Mutations in a nanobody against a Pedobacter PKD domain-containing protein

Target, a PKD domain-containing protein from Pedobacter (possibly a single domain of it): MKIEKLIGCLLIVAMSFVACKKTSERVIDCFGESFLLSVHVKVNEANGKQVATEVKYLGSKTISGIKWEYGDGSTESTTGLVGNHTYASAGTYTVKARVSFRDGKSSCEVDPTKNVSIQ

Starting nanobody (VHH), with residues numbered sequentially along the chain: EVQLVESGGGLVQPGGSLRLSCAASGYFTSSFTVGWYRQAPGKGREFVAAIPPGDITRYADSVKGRFTISRDNSKNTVYLQMNSLRAEDTAVYYCAALDRNDPYLTYWGQGTQVTVSS

In silico complex, binder last:
């Protein structure tokens, strides 16, 4: 795996020089990130249909954004790690955080979930 | 619940070898993926290697060819054989287990220190 850029491409005026050794942009390997992510959901004590959601991340990669899916058809995109939602009805919902990691033009996604019961 | 206990860390010279062990206790089944992670001071945890049930072992690019993960189900133990150690391998090494049936509930061990220094 290689992410180095070579400056040599800018020096050439001649020749059928094969383009510099340009490593293709790496796809970030997200397999190991699934162990480092968790979704936490806190139900508001005063309004049992309101939740705050949070992604916890133990790793060192950059999270570029989260698309929350609240399980009732509602979604929210955030640049931070926290989401907020109010459910219309009691039920059991699966909250999904679609966590995007980015390294230049390369990206990958890990989708941790958490079930929540709304009274 | 599952408890994980790492052992085998220590001080080793560059180019040396260590074998880490991760002993699992409690309810630990063949559905678990076991992995090794490491954390240097001031940094987040970094993936090292994993052995999913019935799947190809996986390694971070930085350790491929030097580290080998293996599993002994008769002892509920996962090993990380670390060869050709380098200074940048210095870290606390953590064992982690993830149940495929509950894929975002991760169990973590306490960690074992590996120090590579002349």
């Amino acid at each position: 795996m290689k992410i180095e850029k070579l400056i040599g491409c800018l020096l050439i005026v001649a020749m059928s020089f094969v383009a510099c050794k340009k490593t293709s942009e790496r796809v970030i390997d997200c397999f190991g990130e699934s162990f480092l992510l968790s979704v936490h959901v806190k139900v508001n004590e005063a309004n049992g249909k309101q939740v705050a959601t949070e992604v916890k991340y133990l790793g060192s990669k950059t999270i570029s954004g989260i698309k929350w899916e609240y399980g009732d058809g509602s979604t929210e995109s955030t640049t931070g790690l926290v989401g907020n939602h109010t459910y219309a009805s009691a039920g059991t919902y699966t909250v999904k955080a679609r966590v995007s990691f980015r390294d230049g033009k390369s990206s990958c996604e890990v989708d941790p979930t958490k079930n929540v019961s709304i009274q | 619940e599952v408890q994980l206990v790492e052992s085998g860390g220590g001080l080793v010279q560059p180019g040396g070898s260590l074998r880490l062990s991760c002993a699992a206790s409690g309810y630990f089944t063949s559905s678990f993926t076991v992995g090794w992670y490491r954390q240097a001071p001031g940094k987040g945890r970094e993936f090292v290697a994993a052995i999913p049930p019935g799947d190809i072992t996986r390694y971070a690019d930085s350790v491929k060819g030097r580290f080998t993960i293996s599993r002994d189900n008769s002892k509920n133990t996962v090993y990380l054989q670390m060869n050709s150690l380098r200074a940048e391998d210095t870290a606390v090494y953590y064992c982690a287990a993830l149940d495929r049936n509950d894929p975002y509930l991760t169990y973590w061990g306490q960690g074992t220190q590996v120090t590579v220094s002349s």

All structures and binding outcomes described here were predicted by computation, and none was measured.

(1) When A96Q was introduced, the predicted complex was far weaker than that of the template (the best design so far, here the starting nanobody). A96, in CDR3, had rested against F35 in a helical stretch of the target. The variant could not be placed reliably, which suggested that a longer, polar side chain had no room beside this ring. The mutation was discarded.

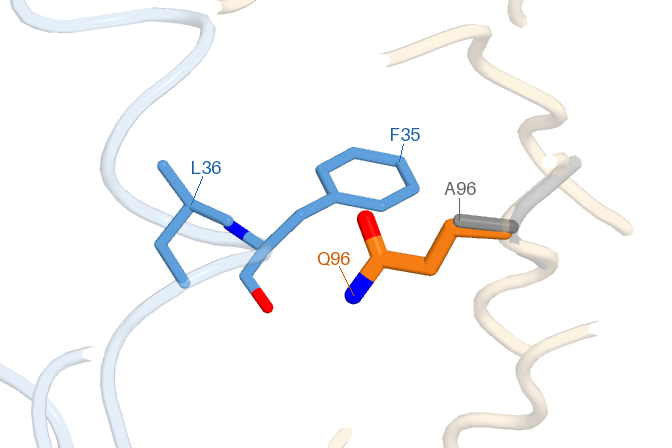
A96Q near target F35 and L36, with the variant laid onto the template's pose and the old side chain gray, the new one orange and target residues blue. The close-ups each come from a single predicted structure, whose polar contacts are dashed; the text follows the consensus of the predictions, so the two can differ.

(2) The main finding for Y104F was that it left the predicted interaction about the same. In CDR3, Y104 had only grazed target T113, whereas phenylalanine, lacking the hydroxyl, lay against target S34, V110, D111 and P112. The broader contact brought no evident advantage, and the template kept its tyrosine.

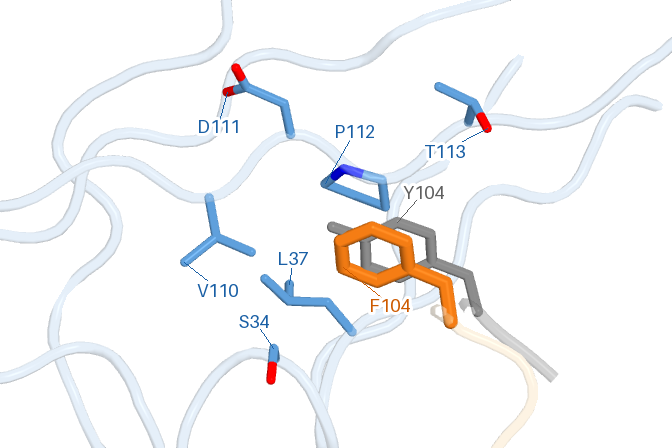
Y104F with target S34, L37, V110, D111, P112 and T113.

(3) In brief, A50L appeared neutral for predicted binding. A50, in CDR2, had touched target F31, and leucine reached F35 as well. A larger aliphatic group was chemically compatible with these aromatic rings, but it offered no clear gain and was not retained.

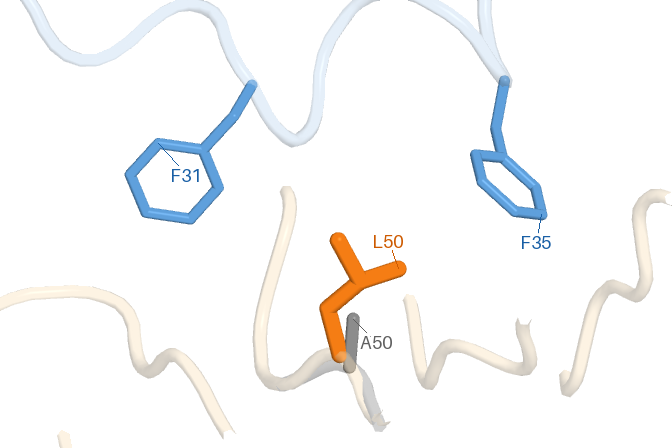
A50L with target F31 and F35, the template being laid onto the variant's pose.

(4) With T33E in place, the modelled complex was essentially no different. T33 of CDR1 had contacted target F35, and glutamate contacted both F31 and F35. Its methylene groups could plausibly lie along the rings, but its charge made no salt bridge with the target. The template was unchanged.

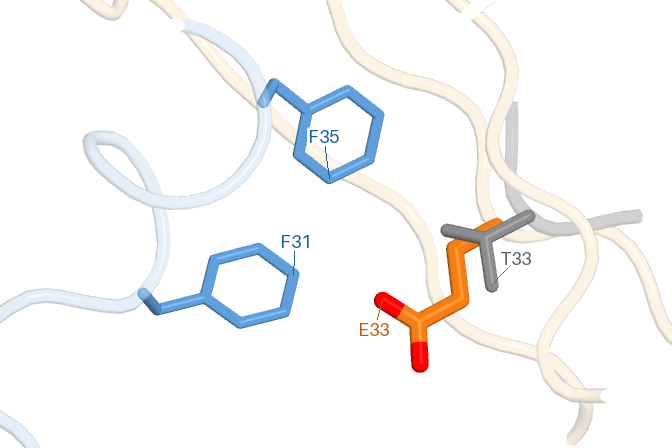
T33E with target F31 and F35.

(5) The effect of R58Y was to weaken the predicted interaction. The nanobody's R58, in CDR2, had lain against target F31. Although tyrosine can in principle stack with phenylalanine, no dependable binding arrangement emerged. The reach or positive charge of arginine may have mattered, and it was kept.

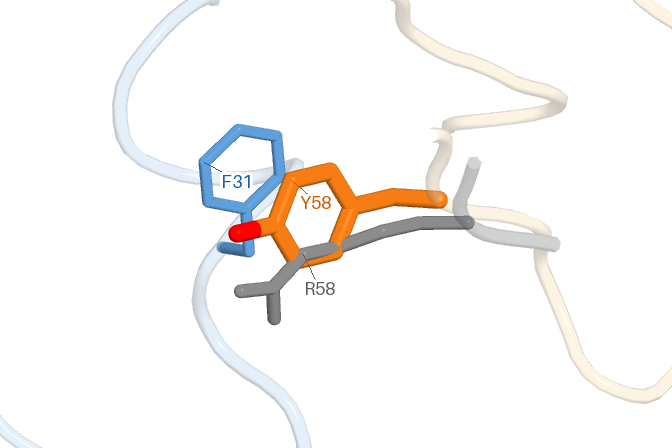
R58Y with target F31.

(6) R58D appeared to hurt predicted binding. Aspartate shortened the side chain that had met target F31 and reversed its charge in the vicinity of the acidic target residue D29. Lost contact and repulsion were both possible causes, but the variant's position on the target was too uncertain to distinguish them. It was set aside.

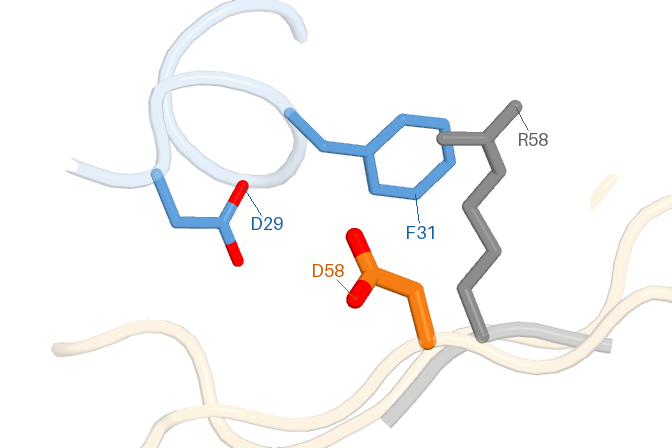
R58D with target D29 and F31.

(7) When R58S was introduced, the computed complex was weaker, and its geometry was uncertain. Serine is small and uncharged, so the loss needed neither bulk nor a negative charge to explain it. More probably, arginine supplied something useful beside target F31, and it stayed in the template.

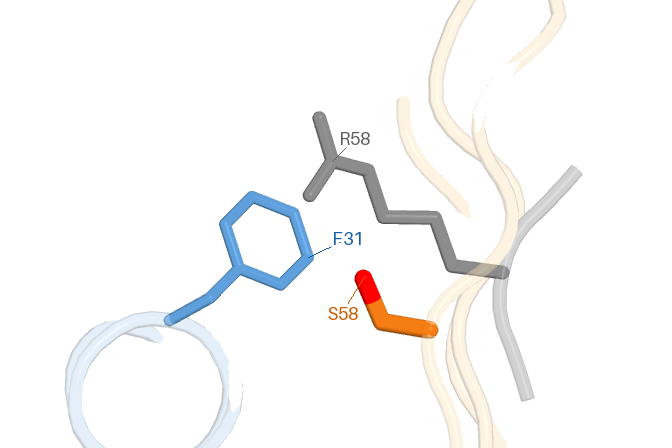
R58S with target F31.

(8) The chief consequence of L98W was a weaker predicted interaction. L98, in CDR3, had made a nonpolar contact with target F35, but the tryptophan variant could not be docked with confidence. The large, rigid indole may have fitted poorly where a branched aliphatic chain had sat. Leucine was retained.

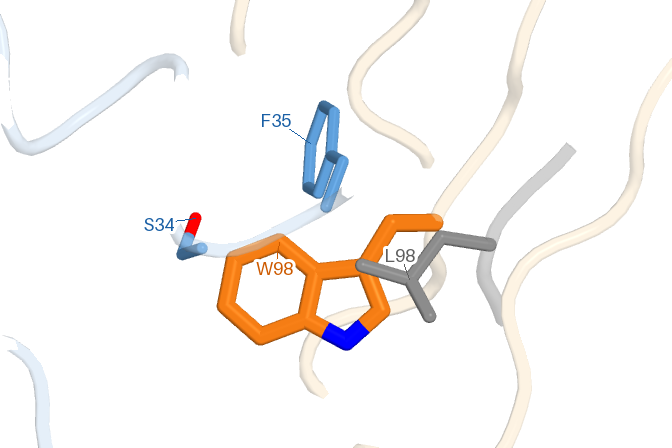
L98W with target S34 and F35.

(9) In short, R58W appeared to impair predicted binding. Tryptophan offered a broad face in place of the arginine that had contacted target F31, yet the model gave no trustworthy placement. Size alone evidently could not stand in for arginine, and the mutation was dropped.

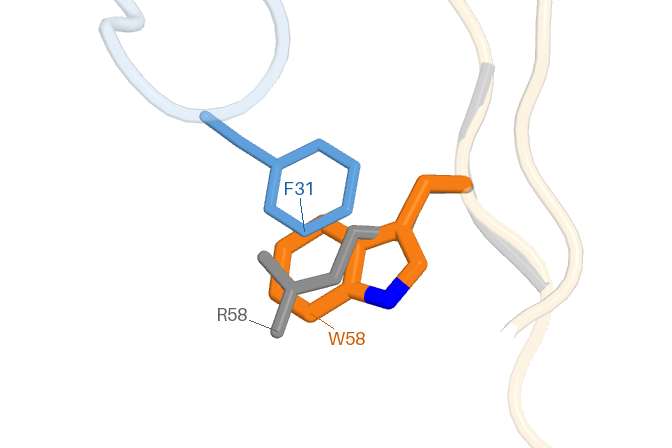
R58W near target F31, with the variant laid onto the template's pose.

(10) With T106I introduced, the predicted complex was about as tight as before. T106, in CDR3, had formed a hydrogen bond with the backbone of target F35. Isoleucine, which is similarly branched but has no hydroxyl, made a nonpolar contact with that residue instead. The two interactions may have been of similar value, and the template kept threonine.

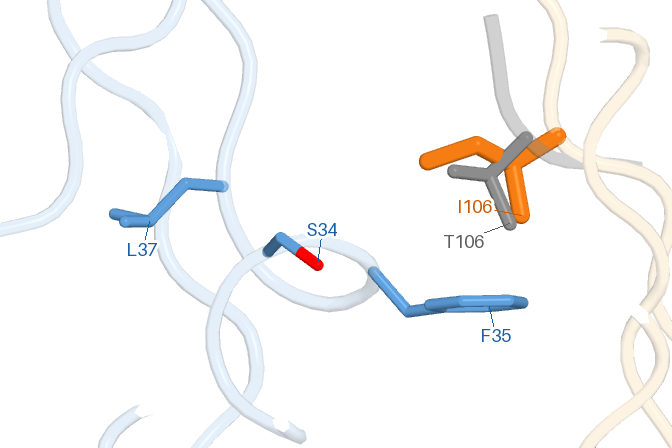
T106I with target S34, F35 and L37.

(11) The point to note about R58F was that it weakened the modelled interaction. A purely hydrophobic ring replaced the arginine next to target F31, and the binding mode became unclear. This implied that the hydroxyl had not been the sole difficulty with tyrosine. The variant was not carried forward.

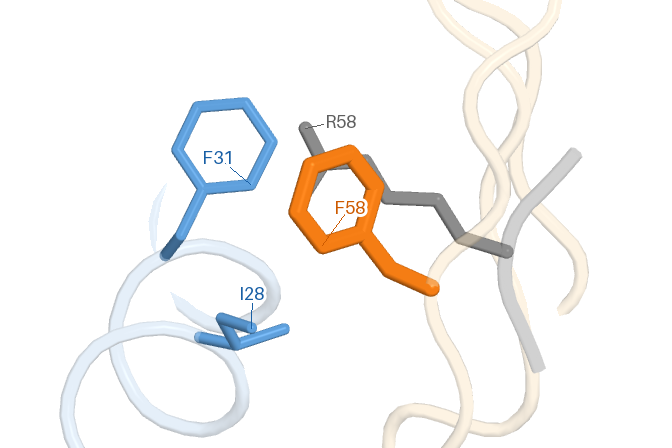
R58F with target I28 and F31.

(12) R58H seemed to reduce predicted binding, and it too left the nanobody without a well-defined position. Histidine is shorter than arginine and mostly uncharged at neutral pH. Taken together, the substitutions here suggested that the site beside target F31 favored a long, flexible, positively charged side chain. R58 remained.

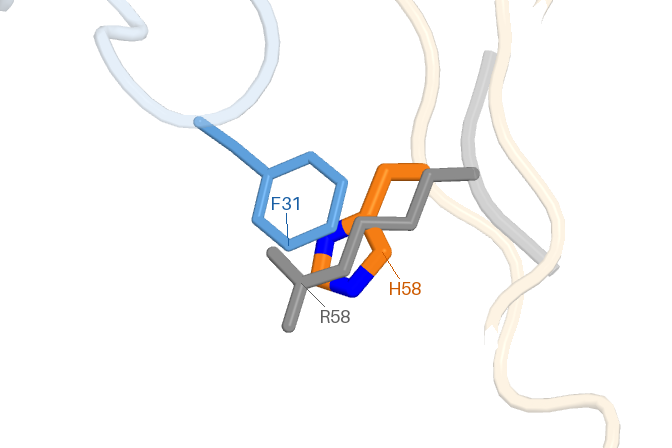
R58H with target F31.

(13) When Y104I was introduced, the computed complex was little changed. Like the tyrosine it replaced, isoleucine only brushed target T113. Since both phenylalanine and isoleucine were tolerated, this template seemed to depend on neither the hydroxyl nor the ring at this CDR3 position. The mutation was not adopted.

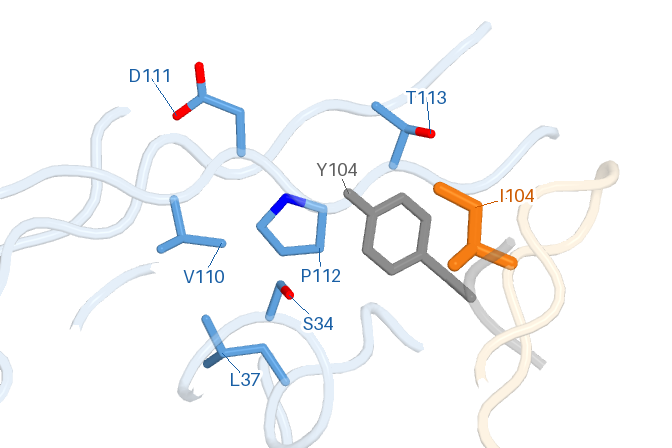
Y104I with target S34, L37, V110, D111, P112 and T113.

(14) The main result of L98Y was a weaker predicted interaction. Leucine's contact with target F35 gave way to a complex whose arrangement could not be established. As with tryptophan, a bulky aromatic group was probably the wrong shape for the space beside F35, and the template kept leucine.

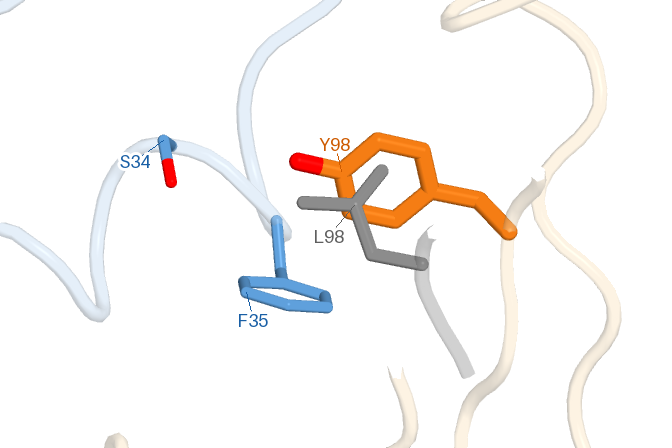
L98Y with target S34 and F35.

(15) In summary, A50M appeared neutral for modelled binding. Methionine preserved alanine's contact with target F31 and extended to F35, as leucine had. This CDR2 position thus seemed to have room for a larger nonpolar side chain without rewarding it. The template was again unchanged.

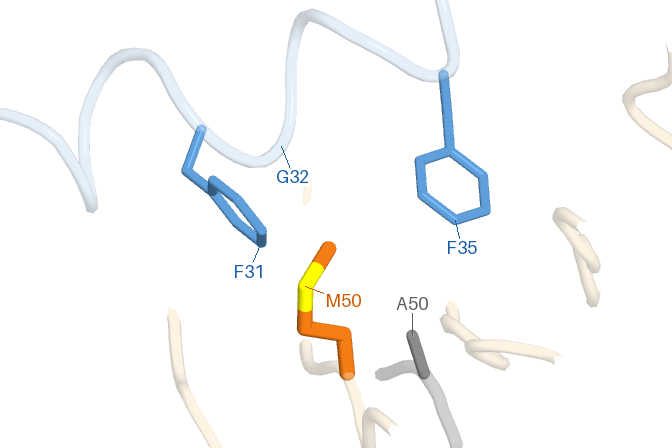
A50M with target F31, G32 and F35.

(16) With N101G in place, the predicted complex was tighter. Neither asparagine nor glycine at this CDR3 position touched the target consistently, so direct contacts did not explain the gain. Glycine allows backbone angles that other residues disfavor and may have helped the loop settle. This variant became the template.

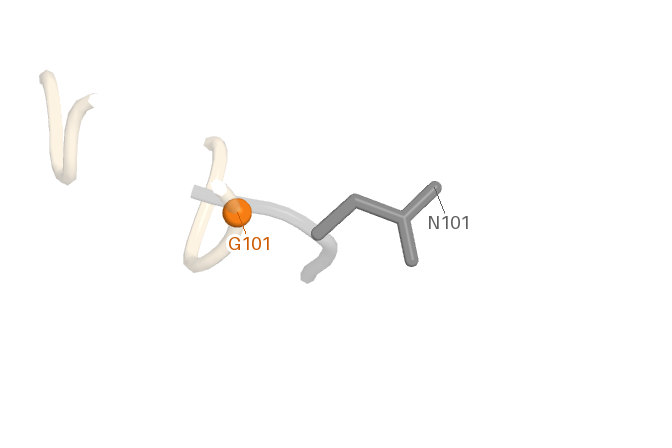
N101G, with the template laid onto the variant's pose and no target residue close enough to be drawn.

(17) The key finding for D102G, added to the N101G template, was that it greatly strengthened the predicted interaction. D102, in CDR3, had formed a hydrogen bond with target N115, whereas glycine made no persistent contact. The gain therefore came despite a lost bond. Greater loop freedom or removal of a negative charge might have been responsible, although neither was demonstrated. The variant carrying both glycines became the template.

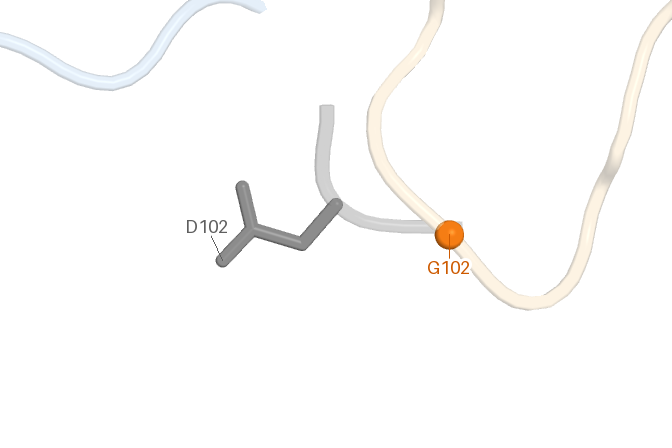
D102G, with the template laid onto the variant's pose and no target residue close enough to be drawn.

(18) V34M appeared to hurt predicted binding severely. The nanobody's V34, in CDR1, had no stable contact with the target, and neither did methionine, but the nanobody shifted on the target. Its R45 lost contact with target L36, its R58 lost a salt bridge to target D29, and its R100 lost a hydrogen bond to target S34. This position usually faces the core of a nanobody, so the longer side chain may have disturbed the support for the binding surface. Valine was kept.

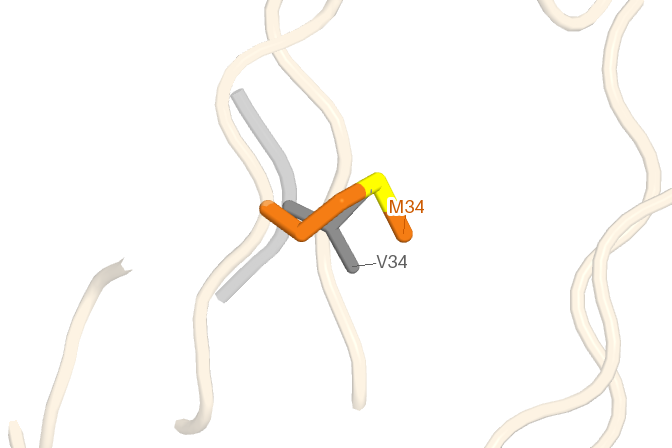
V34M in the nanobody, with no target residue close enough to be drawn.

(19) When P103N was introduced, the modelled complex was weaker. P103, in CDR3, had made no lasting target contact, while asparagine formed a hydrogen bond with the backbone of target N115. The nanobody also gained contacts from A50 to target F35 and from L98 to target S34, and a hydrogen bond from the G102 backbone to target T113. However, framework R45 lost both its contact with target L36 and its backbone hydrogen bond with target L58. These losses may have outweighed the gains, perhaps because proline had restrained the loop beside the glycines. The mutation was discarded.

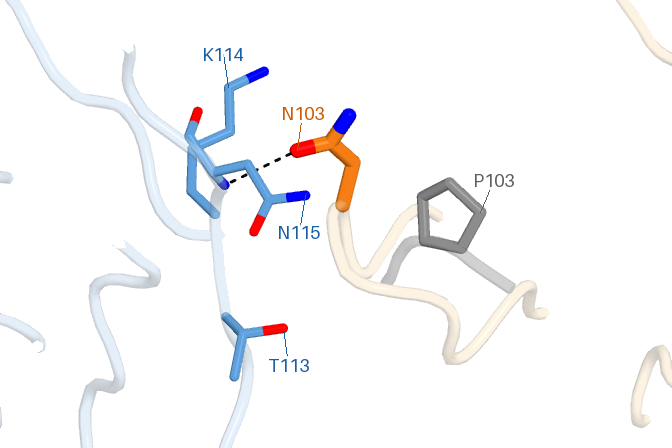
P103N with target T113, K114 and N115.

The best design overall was variant 17, which carried N101G and D102G. Its predicted binding was far better than that of the starting nanobody, and its interface was modelled with moderate confidence.

Final sequence: EVQLVESGGGLVQPGGSLRLSCAASGYFTSSFTVGWYRQAPGKGREFVAAIPPGDITRYADSVKGRFTISRDNSKNTVYLQMNSLRAEDTAVYYCAALDRGGPYLTYWGQGTQVTVSS

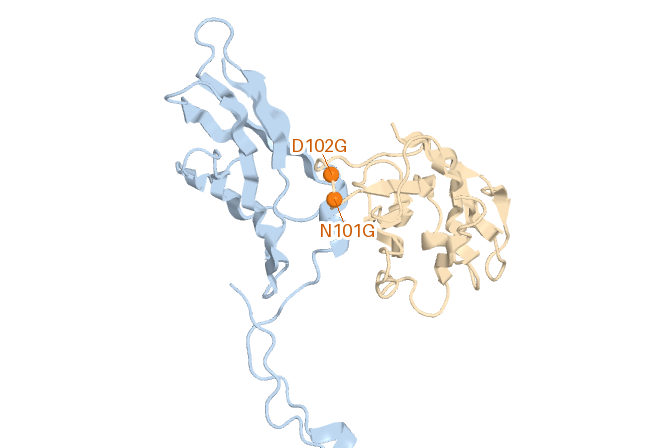
The whole final complex, with the target pale blue, the nanobody pale orange and the positions that differ from the start shown as orange spheres.

The predictions favored a largely hydrophobic surface fitted around the target's helical residues F31, G32, F35 and L36. In the final model, nanobody F47, A50, P52 and R58 met F31, while T33, Y37, A96, L98, T106 and W108 surrounded F35. Framework Y37, R45 and W108 covered L36. Polar interactions accompanied this patch: Y37, Y104 and T106 bonded to the target backbone at G32, S34 and F35, respectively, R100 bonded to target S34, and R45 made a backbone hydrogen bond with target L58.

On the nanobody, the predictions favored a small residue at 96, leucine over large aromatics at 98, and arginine at 58, where it could both lie against target F31 and pair with target D29. They also favored glycines at 101 and 102, with P103 and V34 preserved. The substitutions tested at 33, 50, 104 and 106 were tolerated in the starting design without benefit. The changes to avoid were added bulk at 96 or 98, replacement of R58, and mutations that loosened the hold of R45 on the target, even when they created new contacts elsewhere.